# Substitutions in an antibody Fv against a DUF5640 protein

The binder covers a surface of strands and loops, with both nonpolar and charged side chains, on a DUF5640 domain-containing protein from Planococcaceae. All structures and outcomes here are computed, with each substitution's effect inferred from a modelled complex rather than measured.

Target: MKWMRVLPIVLLTFLLAACGDSQLNLEGEWDANGSDGVAGSFDFKNNDLLTMDFGAMKFSYEWEVKGNQLHIVDKKDGEVKRDYFYEIEQHDKENITLYELDEDGKRVEGATIKLSK

Starting Fv: VH: DVQLQESGPSLVKPSQTLSLTCSVTGDSAAGGFISWIRKFPGNRLEYMGYVLGRGYTFYNPSLKSRISITRDTSKNQYYLDLNSVTTEDTATYYCANGYRMYWGQGTLVTVSA VL: DIVLTQSPATLSVTPGNSVSLSCRASQSIDDMLHWYQQKSHESPRLLIKYASELVSGIPSRFSGSGSGTDFTLSINSVETEDFGMYFCQQVDEDPMTFGGGTKLEIK

Co-folded model of the target and the binder:
């Protein structure tokens, strides 16, 4: 019991001592390739607007990032029609994989989107 | 290339349920957005509904609660059920990829006593 | 629902001449309009997306214009392969809707 409280303090000290934050920045236009063969262009704009262009159809969403999760929201007349959650895996500044998450926060098998610049 | 192919009965009796399958093959924009569209005699097109993403559906209110669109992602197949058909449901039925608007070949379904 | 009104219903043209097909929306849909060609016994083929964007592989004699409520498909120097049905589709609101079509036929 006593040494368990020391572990949290040590972990907090380590996090506070971390120099800089390699900030994940999704902003800008990405080539998107889904595991289902879908190909498009995602444009993450600075006012929380995301445009997905798949050729014959374009979609507009609100987006936000919290930690390593991307939340995408589709609204109509102020009402949420649907939303999506993805886990973000950043390989480098120009290559990201999004893993679709289910309602329990688990990766949906075989449901990914690769973003590249 | 992507291919979408409709299959099912060509003849259905009034009051029965029309059931069609859309089979999707190839690498395409098809996997996340599948629509059902029908063309009546006289060239009128009607957008029946779609399934999107992990199972979000939209159904045209004109079909009331008669329509159901479902999917089996392990088979890459999509299903249309239309209940309580009448002769007015006679049409060519298409499935289409909603992202790229690639259409299947279409299948004529006749509703006749 | 958004109603799309296409005119004329039938357009007769001699090959080599140019034509314009009209689609009018019952409310503004910005540029959210597609044009399709459907020949006999074929599936619809997308020609123009978002009012004016020519689809890859479609001949450059096809063009689209308009925004809001008034849209035009133009065919410069019609060829014999162009005869058939032409439909507009709005992609702004569910349910997506189609126009009634224009039949392009040989004069």
């Amino acid at each position: 019991m006593k040494w368990m409280r020391v572990l949290p303090i040590v972990l907090l000290t380590f996090l506070l001592a971390a120099c800089g934050d390699s900030q994940l920045n999704l902003e800008g236009e990405w080539d998107a390739n889904g595991s289902d063969g879908v190909a498009g262009s995602f444009d993450f704009k600075n006012n929380d607007l995301l445009t997905m262009d798949f050729g014959a159809m374009k979609f507009s969403y609100e987006w936000e990032v919290k930690g390593n999760q991307l939340h995408i929201v589709d609204k109509k007349d102020g009402e949420v029609k649907r939303d999506y959650f993805y886990e973000i895996e950043q390989h480098d500044k120009e290559n990201i994989t999004l893993y679709e998450l289910d309602e329990d926060g688990k990766r949906v098998e075989g449901a990914t989107i690769k973003l590249s610049k | 290339d992507v291919q979408l192919q409709e299959s099912g009965p060509s003849l259905v009796k009034p009051s029965q349920t029309l059931s069609l399958t859309c089979s999707v093959t190839g690498d395409s924009a098809a996997g996340g957005f599948i629509s059902w569209i029908r063309k009546f005699p006289g060239n009128r097109l009607e957008y029946m509904g779609y399934v999107l993403g992990r199972g979000y559906t939209f159904y045209n209110p004109s079909l009331k609660s008669r329509i159901s669109i479902t999917r089996d992602t392990s088979k890459n197949q999509y299903y249309l059920d239309l209940n309580s058909v009448t002769t007015e449901d006679t049409a060519t039925y298409y499935c289409a990829n909603g992202y790229r608007m690639y259409w299947g070949q279409g299948t004529l379904v006749t509703v006749s006593a | 629902d958004i109603v799309l009104t296409q005119s004329p219903a039938t357009l007769s043209v001699t090959p080599g001449n140019s034509v314009s097909l009209s689609c009018r929306a019952s409310q503004s849909i910005d540029d959210m309009l597609h044009w399709y060609q459907q020949k006999s016994h074929e599936s619809p083929r997308l020609l123009i997306k978002y009012a004016s964007e020519l689809v890859s592989g479609i001949p450059s004699r096809f063009s689209g214009s308009g925004s809001g409520t008034d849209f035009t498909l133009s065919i410069n120097s019609v060829e014999t392969e162009d005869f058939g049905m032409y439909f507009c589709q709005q992609v702004d609101e569910d349910p997506m809707t189609f126009g009634g079509g224009t039949k392009l036929e040989i004069k």

Numbering is sequential along each chain. Binder residues are marked VH or VL, and each mutant is compared with the parent sequence, the best design up to that point.

At the start, VH F33, VH Y99, VH M101 and VL Y50 gather around the target's A56–F59 stretch, while CDR-H2 reaches target R82, E100 and V108.

## Mutant 1

Does VL Y50Q improve affinity for the target?

Prediction: No, affinity drops sharply.

The CDR-L2 tyrosine packs against target A56, M57 and K58 and hydrogen-bonds to their backbone. With glutamine, the Fv cannot be placed reliably. Glutamine can form hydrogen bonds too, so the missing ring is the likely problem. The parent sequence stays.

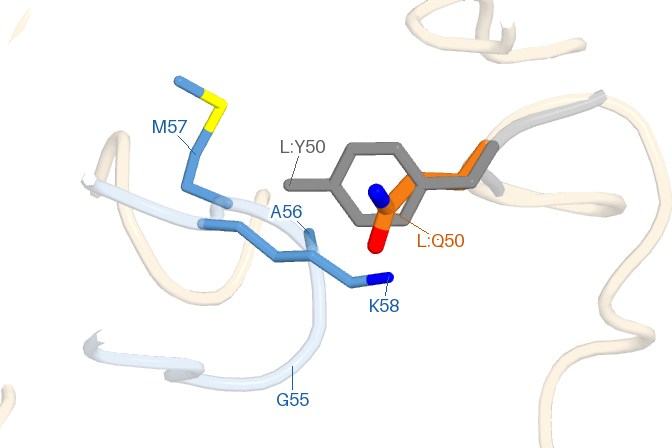
VL Y50Q laid onto the parent's pose beside target G55–K58, with the old side chain gray, the new one orange and target residues blue. Here and below, any dashes link polar atoms that lie close in one sampled model; the text counts only contacts that most of the models share.

## Mutant 2

What does VH F33R mean for target engagement?

Prediction: Probably much weaker engagement.

This CDR-H1 phenylalanine rests on target M57 and F59, and the arginine mutant has no dependable pose. A charge is presumably costly against such nonpolar partners. VH F33 is retained.

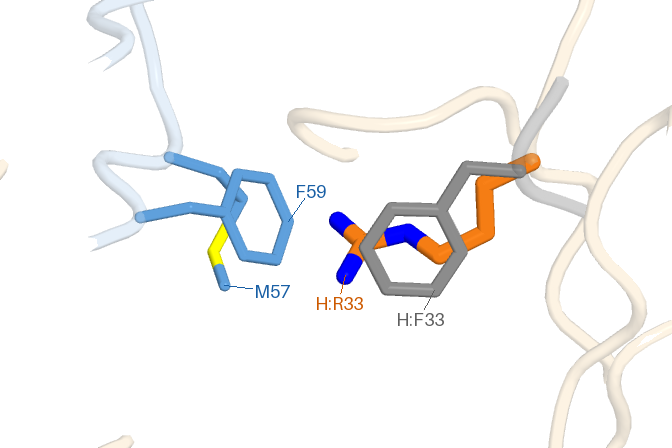
VH F33R laid onto the parent's pose, with target M57 and F59.

## Mutant 3

Is binding gained or reduced with VH G53S?

Prediction: Neither; it is about the same.

The CDR-H2 glycine has no lasting target contact. Serine adds a hydrogen bond to target D36, but VH F33 loses its packing on target M57, and the two may cancel. The substitution is not kept.

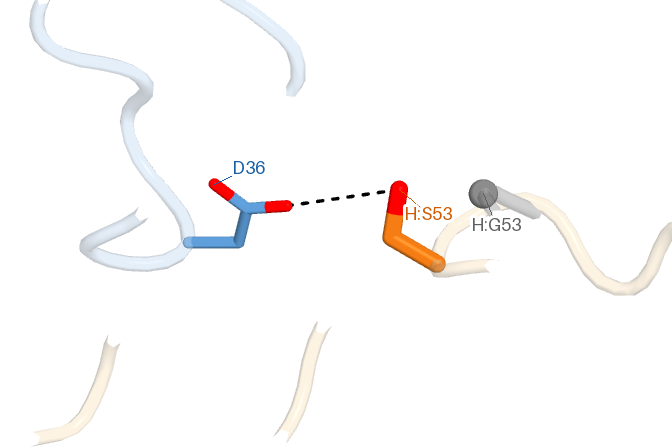
VH G53S near target D36, with the parent laid onto the mutant's pose.

## Mutant 4

What does VL E53D do to affinity?

Prediction: It leaves affinity essentially alone.

The CDR-L2 glutamate only grazes target K58, and the shorter aspartate holds no contact. VH Y56 also comes off target R82. Neither contact appears to matter much here, and the parent sequence stands.

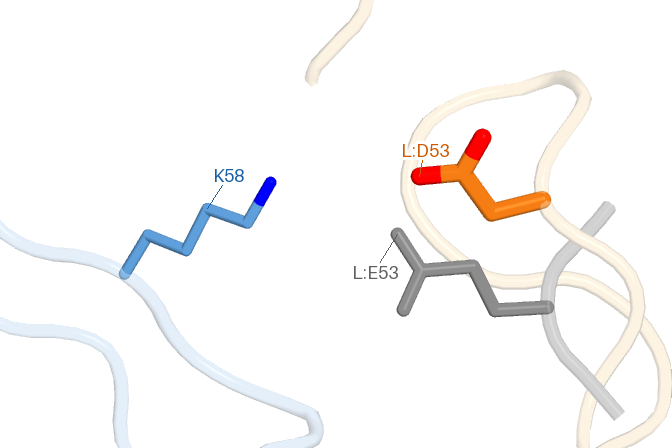
VL E53D beside target K58.

## Mutant 5

Does VL K49I hurt or help binding?

Prediction: Neither, to any clear degree.

This framework lysine packs on target G55 and hydrogen-bonds to its backbone, whereas isoleucine packs on target A56. VL E93 gains a salt bridge to target K76, but VH F33 leaves target M57 and F59, and VL Y50 loses its bond to the target M57 backbone. Gains and losses seem to balance, and lysine stays.

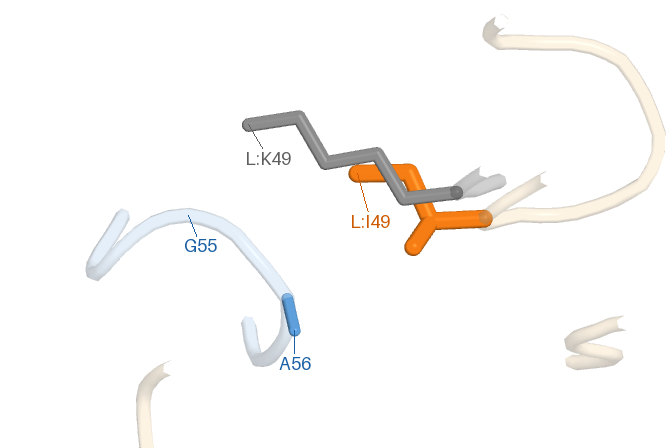
VL K49I with target G55 and A56.

## Mutant 6

Is VH G98R a stronger or weaker binder than the parent sequence?

Prediction: Far weaker.

The CDR-H3 glycine lies just within reach of target M57. Arginine leaves the complex without a reliable pose, probably because a long, charged side chain fits badly beside this nonpolar patch. It is discarded.

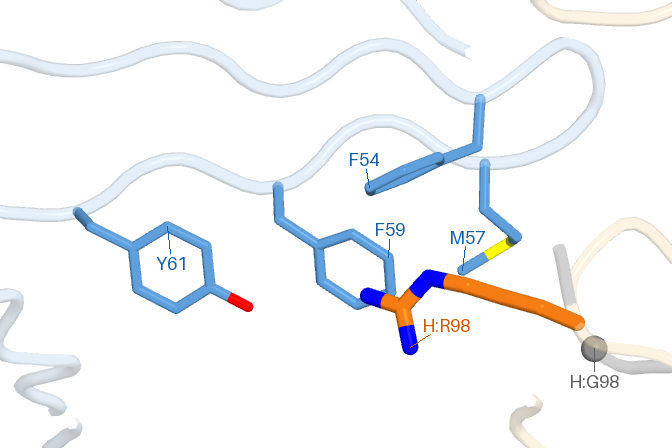
VH G98R laid onto the parent's pose, with target F54, M57, F59 and Y61.

## Mutant 7

Does VH Y50G improve affinity?

Prediction: No, affinity drops.

This CDR-H2 tyrosine only brushes target R82, yet the glycine mutant has no trustworthy pose. So faint a contact does not explain the loss; the ring may support neighbouring binder residues. The parent sequence is unchanged.

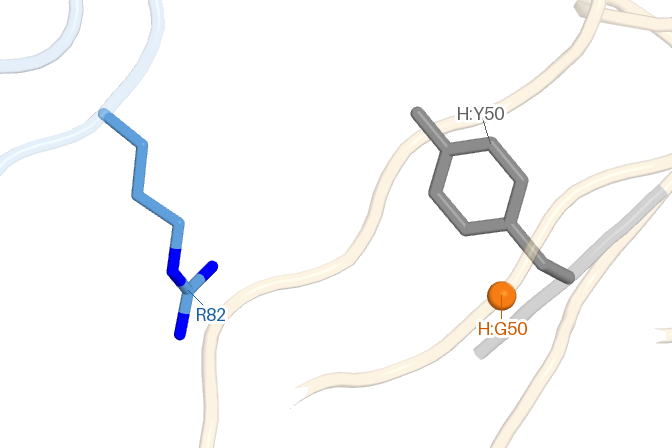
VH Y50G near target R82.

## Mutant 8

How does VH G55R affect target engagement?

Prediction: Probably much stronger engagement.

Where the CDR-H2 glycine has no stable contact, arginine packs against target E100 and forms a salt bridge with it. The pose shifts, bringing VH F33 onto target F54, VH Y50 onto target F59 and VH L52 onto target V38.

In exchange, VH Y56 leaves target R82, VH Y99 leaves target V38, and VL Y50 loses its bond to the target A56 backbone. The charge pair and the new nonpolar packing plausibly share the credit. This mutant becomes the parent sequence.

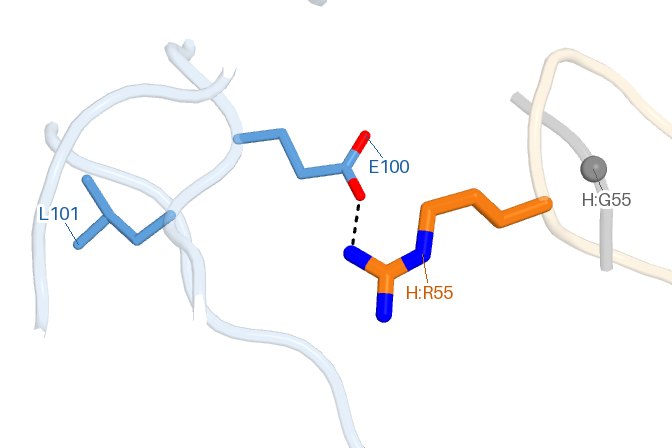
VH G55R with target E100 and L101, the previous parent laid onto the new pose.

## Mutant 9

Is binding gained or reduced with VH G31R/G32F/R54A/Y99F?

Prediction: Reduced.

In CDR-H1, VH R31 is as peripheral as the glycine it replaces, while VH F32 turns a glancing contact into packing on target D36. At VH 54, a backbone hydrogen bond moves from target D36 to E100, where the alanine also packs. Without its hydroxyl, VH F99 cannot bond to the backbone of target G37 and A39, though it keeps its main-chain bond to target A56 and packs on target V38, F54 and F59.

The pose shifts again. VH Y50 and VH Y56 engage target R82, but the packing that VH F33, Y50 and L52 gain in mutant 8 disappears. That may account for the drop, although no single substitution can be blamed. None is kept.

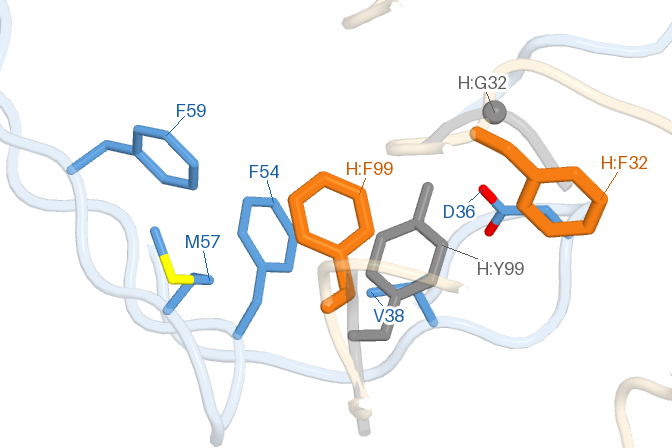
VH Y99F and VH G32F with target D36, V38, F54, M57 and F59, the parent laid onto the mutant's pose.

## Mutant 10

What does VH Y50E do to affinity?

Prediction: It reduces affinity.

The tyrosine now packs on target F59, which glutamate hardly reaches, and VH Y56 loses its packing on target Y84. Since glycine also does worse here, the position seems to need a bulky ring. Tyrosine stays.

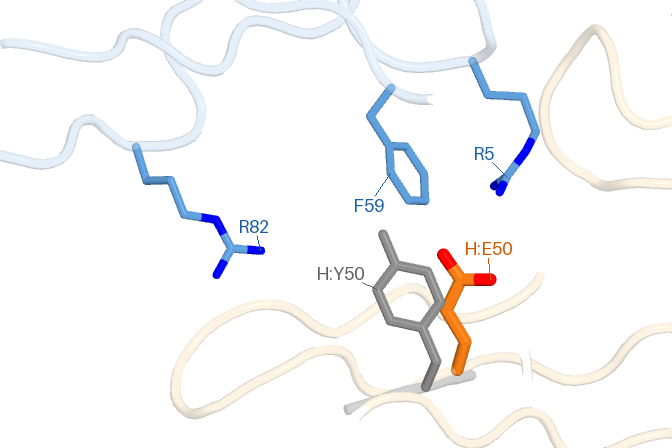
VH Y50E with target R5, F59 and R82.

## Mutant 11

Does VH R100K hurt or help binding?

Prediction: Neither; binding is about level.

Both basic side chains merely skim target A56 from CDR-H3. VL Y50 recovers its bond to the target A56 backbone, with no evident benefit. The parent sequence carries on.

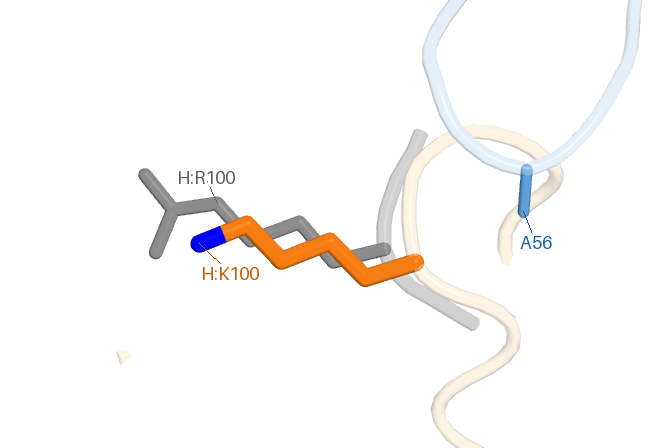
VH R100K beside target A56.

## Mutant 12

Is VH Y56H a stronger or weaker binder than the parent sequence?

Prediction: Stronger.

The CDR-H2 tyrosine packs on target Y84 and hydrogen-bonds to target Y86. Histidine instead packs on and hydrogen-bonds to target R82, so a smaller, polar ring may suit this site better. VL Y50 regains its bond to target A56, but that also happens in mutant 11 without a gain. This mutant is the new parent sequence.

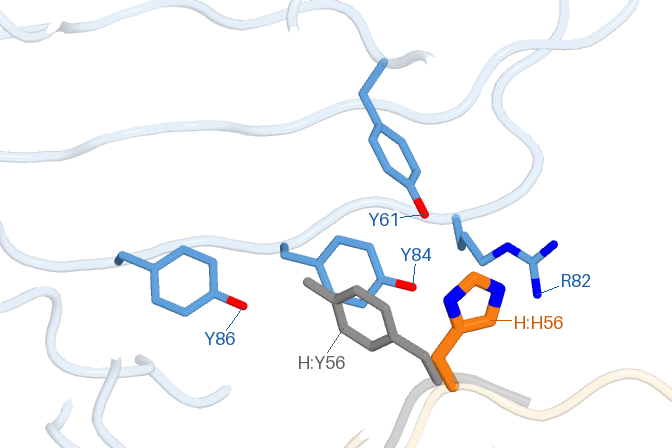
VH Y56H with target Y61, R82, Y84 and Y86.

## Mutant 13

Does VH A29R/G31L/R54Y together with VL D94I improve affinity?

Prediction: Yes, affinity improves.

In CDR-H1, VH R29 hydrogen-bonds to target N33, where alanine has no regular partner. VH Y54 gives up the arginine's salt bridge to target E100 but keeps the backbone bond to target D36 and adds packing there. VH L31 stays marginal near target G37 and V38, as does VL I94 near target R82.

Meanwhile, VH R55 gains packing on target V108 and VH H56 hydrogen-bonds to target E100, perhaps making up for the lost salt bridge. The contributions cannot be separated, and all four substitutions enter the parent sequence.

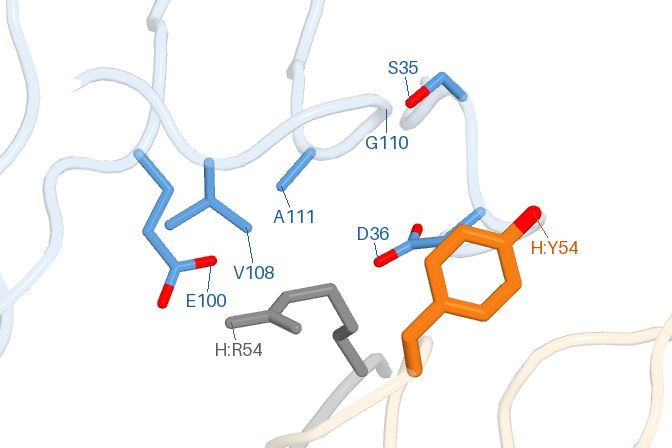
VH R54Y with target S35, D36, E100, V108, G110 and A111.

## Mutant 14

What does VH G98N mean for target engagement?

Prediction: Probably no change in engagement.

Glycine makes only faint contacts, whereas asparagine packs on target M57 and forms a main-chain bond with target A56. VH G32 gains a main-chain bond to target G37, and VH M101 packs on target A56. However, VH Y99 loses its bonds to target G37 and A39 and its packing on target F54. The position apparently accepts a modest neutral side chain, unlike arginine, but at its neighbour's expense. Glycine stays.

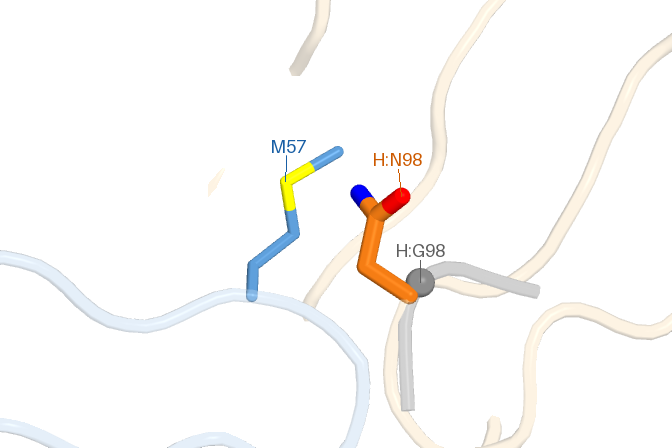
VH G98N beside target M57.

## Mutant 15

Is binding gained or reduced with VL E93D?

Prediction: Neither; it is essentially unchanged.

Both acids form a salt bridge from CDR-L3 to target K76, suggesting that side-chain length matters little here. The parent sequence is retained.

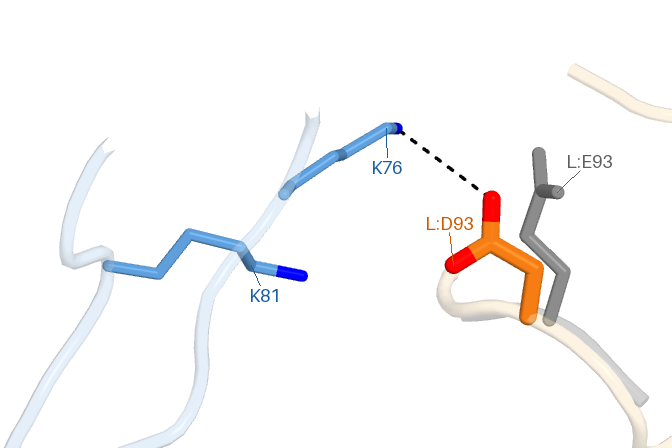
VL E93D with target K76 and K81.

## What this target wants

The best design is mutant 13, which carries VH A29R/G31L/R54Y/G55R/Y56H and VL D94I. It is predicted to bind far better than the starting Fv, with a confidently modelled interface.

Final Fv: VH: DVQLQESGPSLVKPSQTLSLTCSVTGDSRALGFISWIRKFPGNRLEYMGYVLGYRHTFYNPSLKSRISITRDTSKNQYYLDLNSVTTEDTATYYCANGYRMYWGQGTLVTVSA VL: DIVLTQSPATLSVTPGNSVSLSCRASQSIDDMLHWYQQKSHESPRLLIKYASELVSGIPSRFSGSGSGTDFTLSINSVETEDFGMYFCQQVDEIPMTFGGGTKLEIK

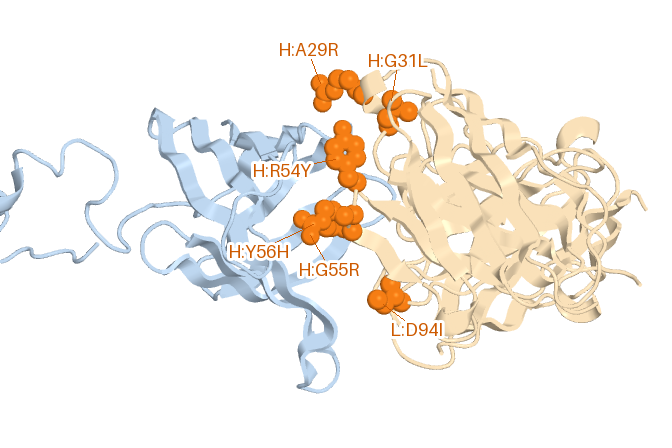
The final complex, with the target pale blue, the binder pale orange and the side chains that differ from the start as orange spheres.

The predictions favor an aromatic core. VH F33 and VH Y50 cover the nonpolar patch formed by target F54, M57 and F59, while VL Y50 packs on target K58 and bonds to the backbone of target G55–M57. VH Y99 adds packing and backbone bonds, though it is never changed alone.

Around that core, they favor arginine at VH 55, paired with target E100, and histidine at VH 56, which ends up against target Y84 and E100. VH R29 and VH Y54 extend the interface to target N33 and D36, but are supported only as part of a group. Either acid serves at VL 93.

The predictions argue against replacing the rings at VH 33, VH 50 or VL 50 with glycine or flexible polar or charged side chains, and against arginine at VH 98. Conservative swaps at the rim change little, and a new hydrogen bond is not expected to help when packing is lost elsewhere.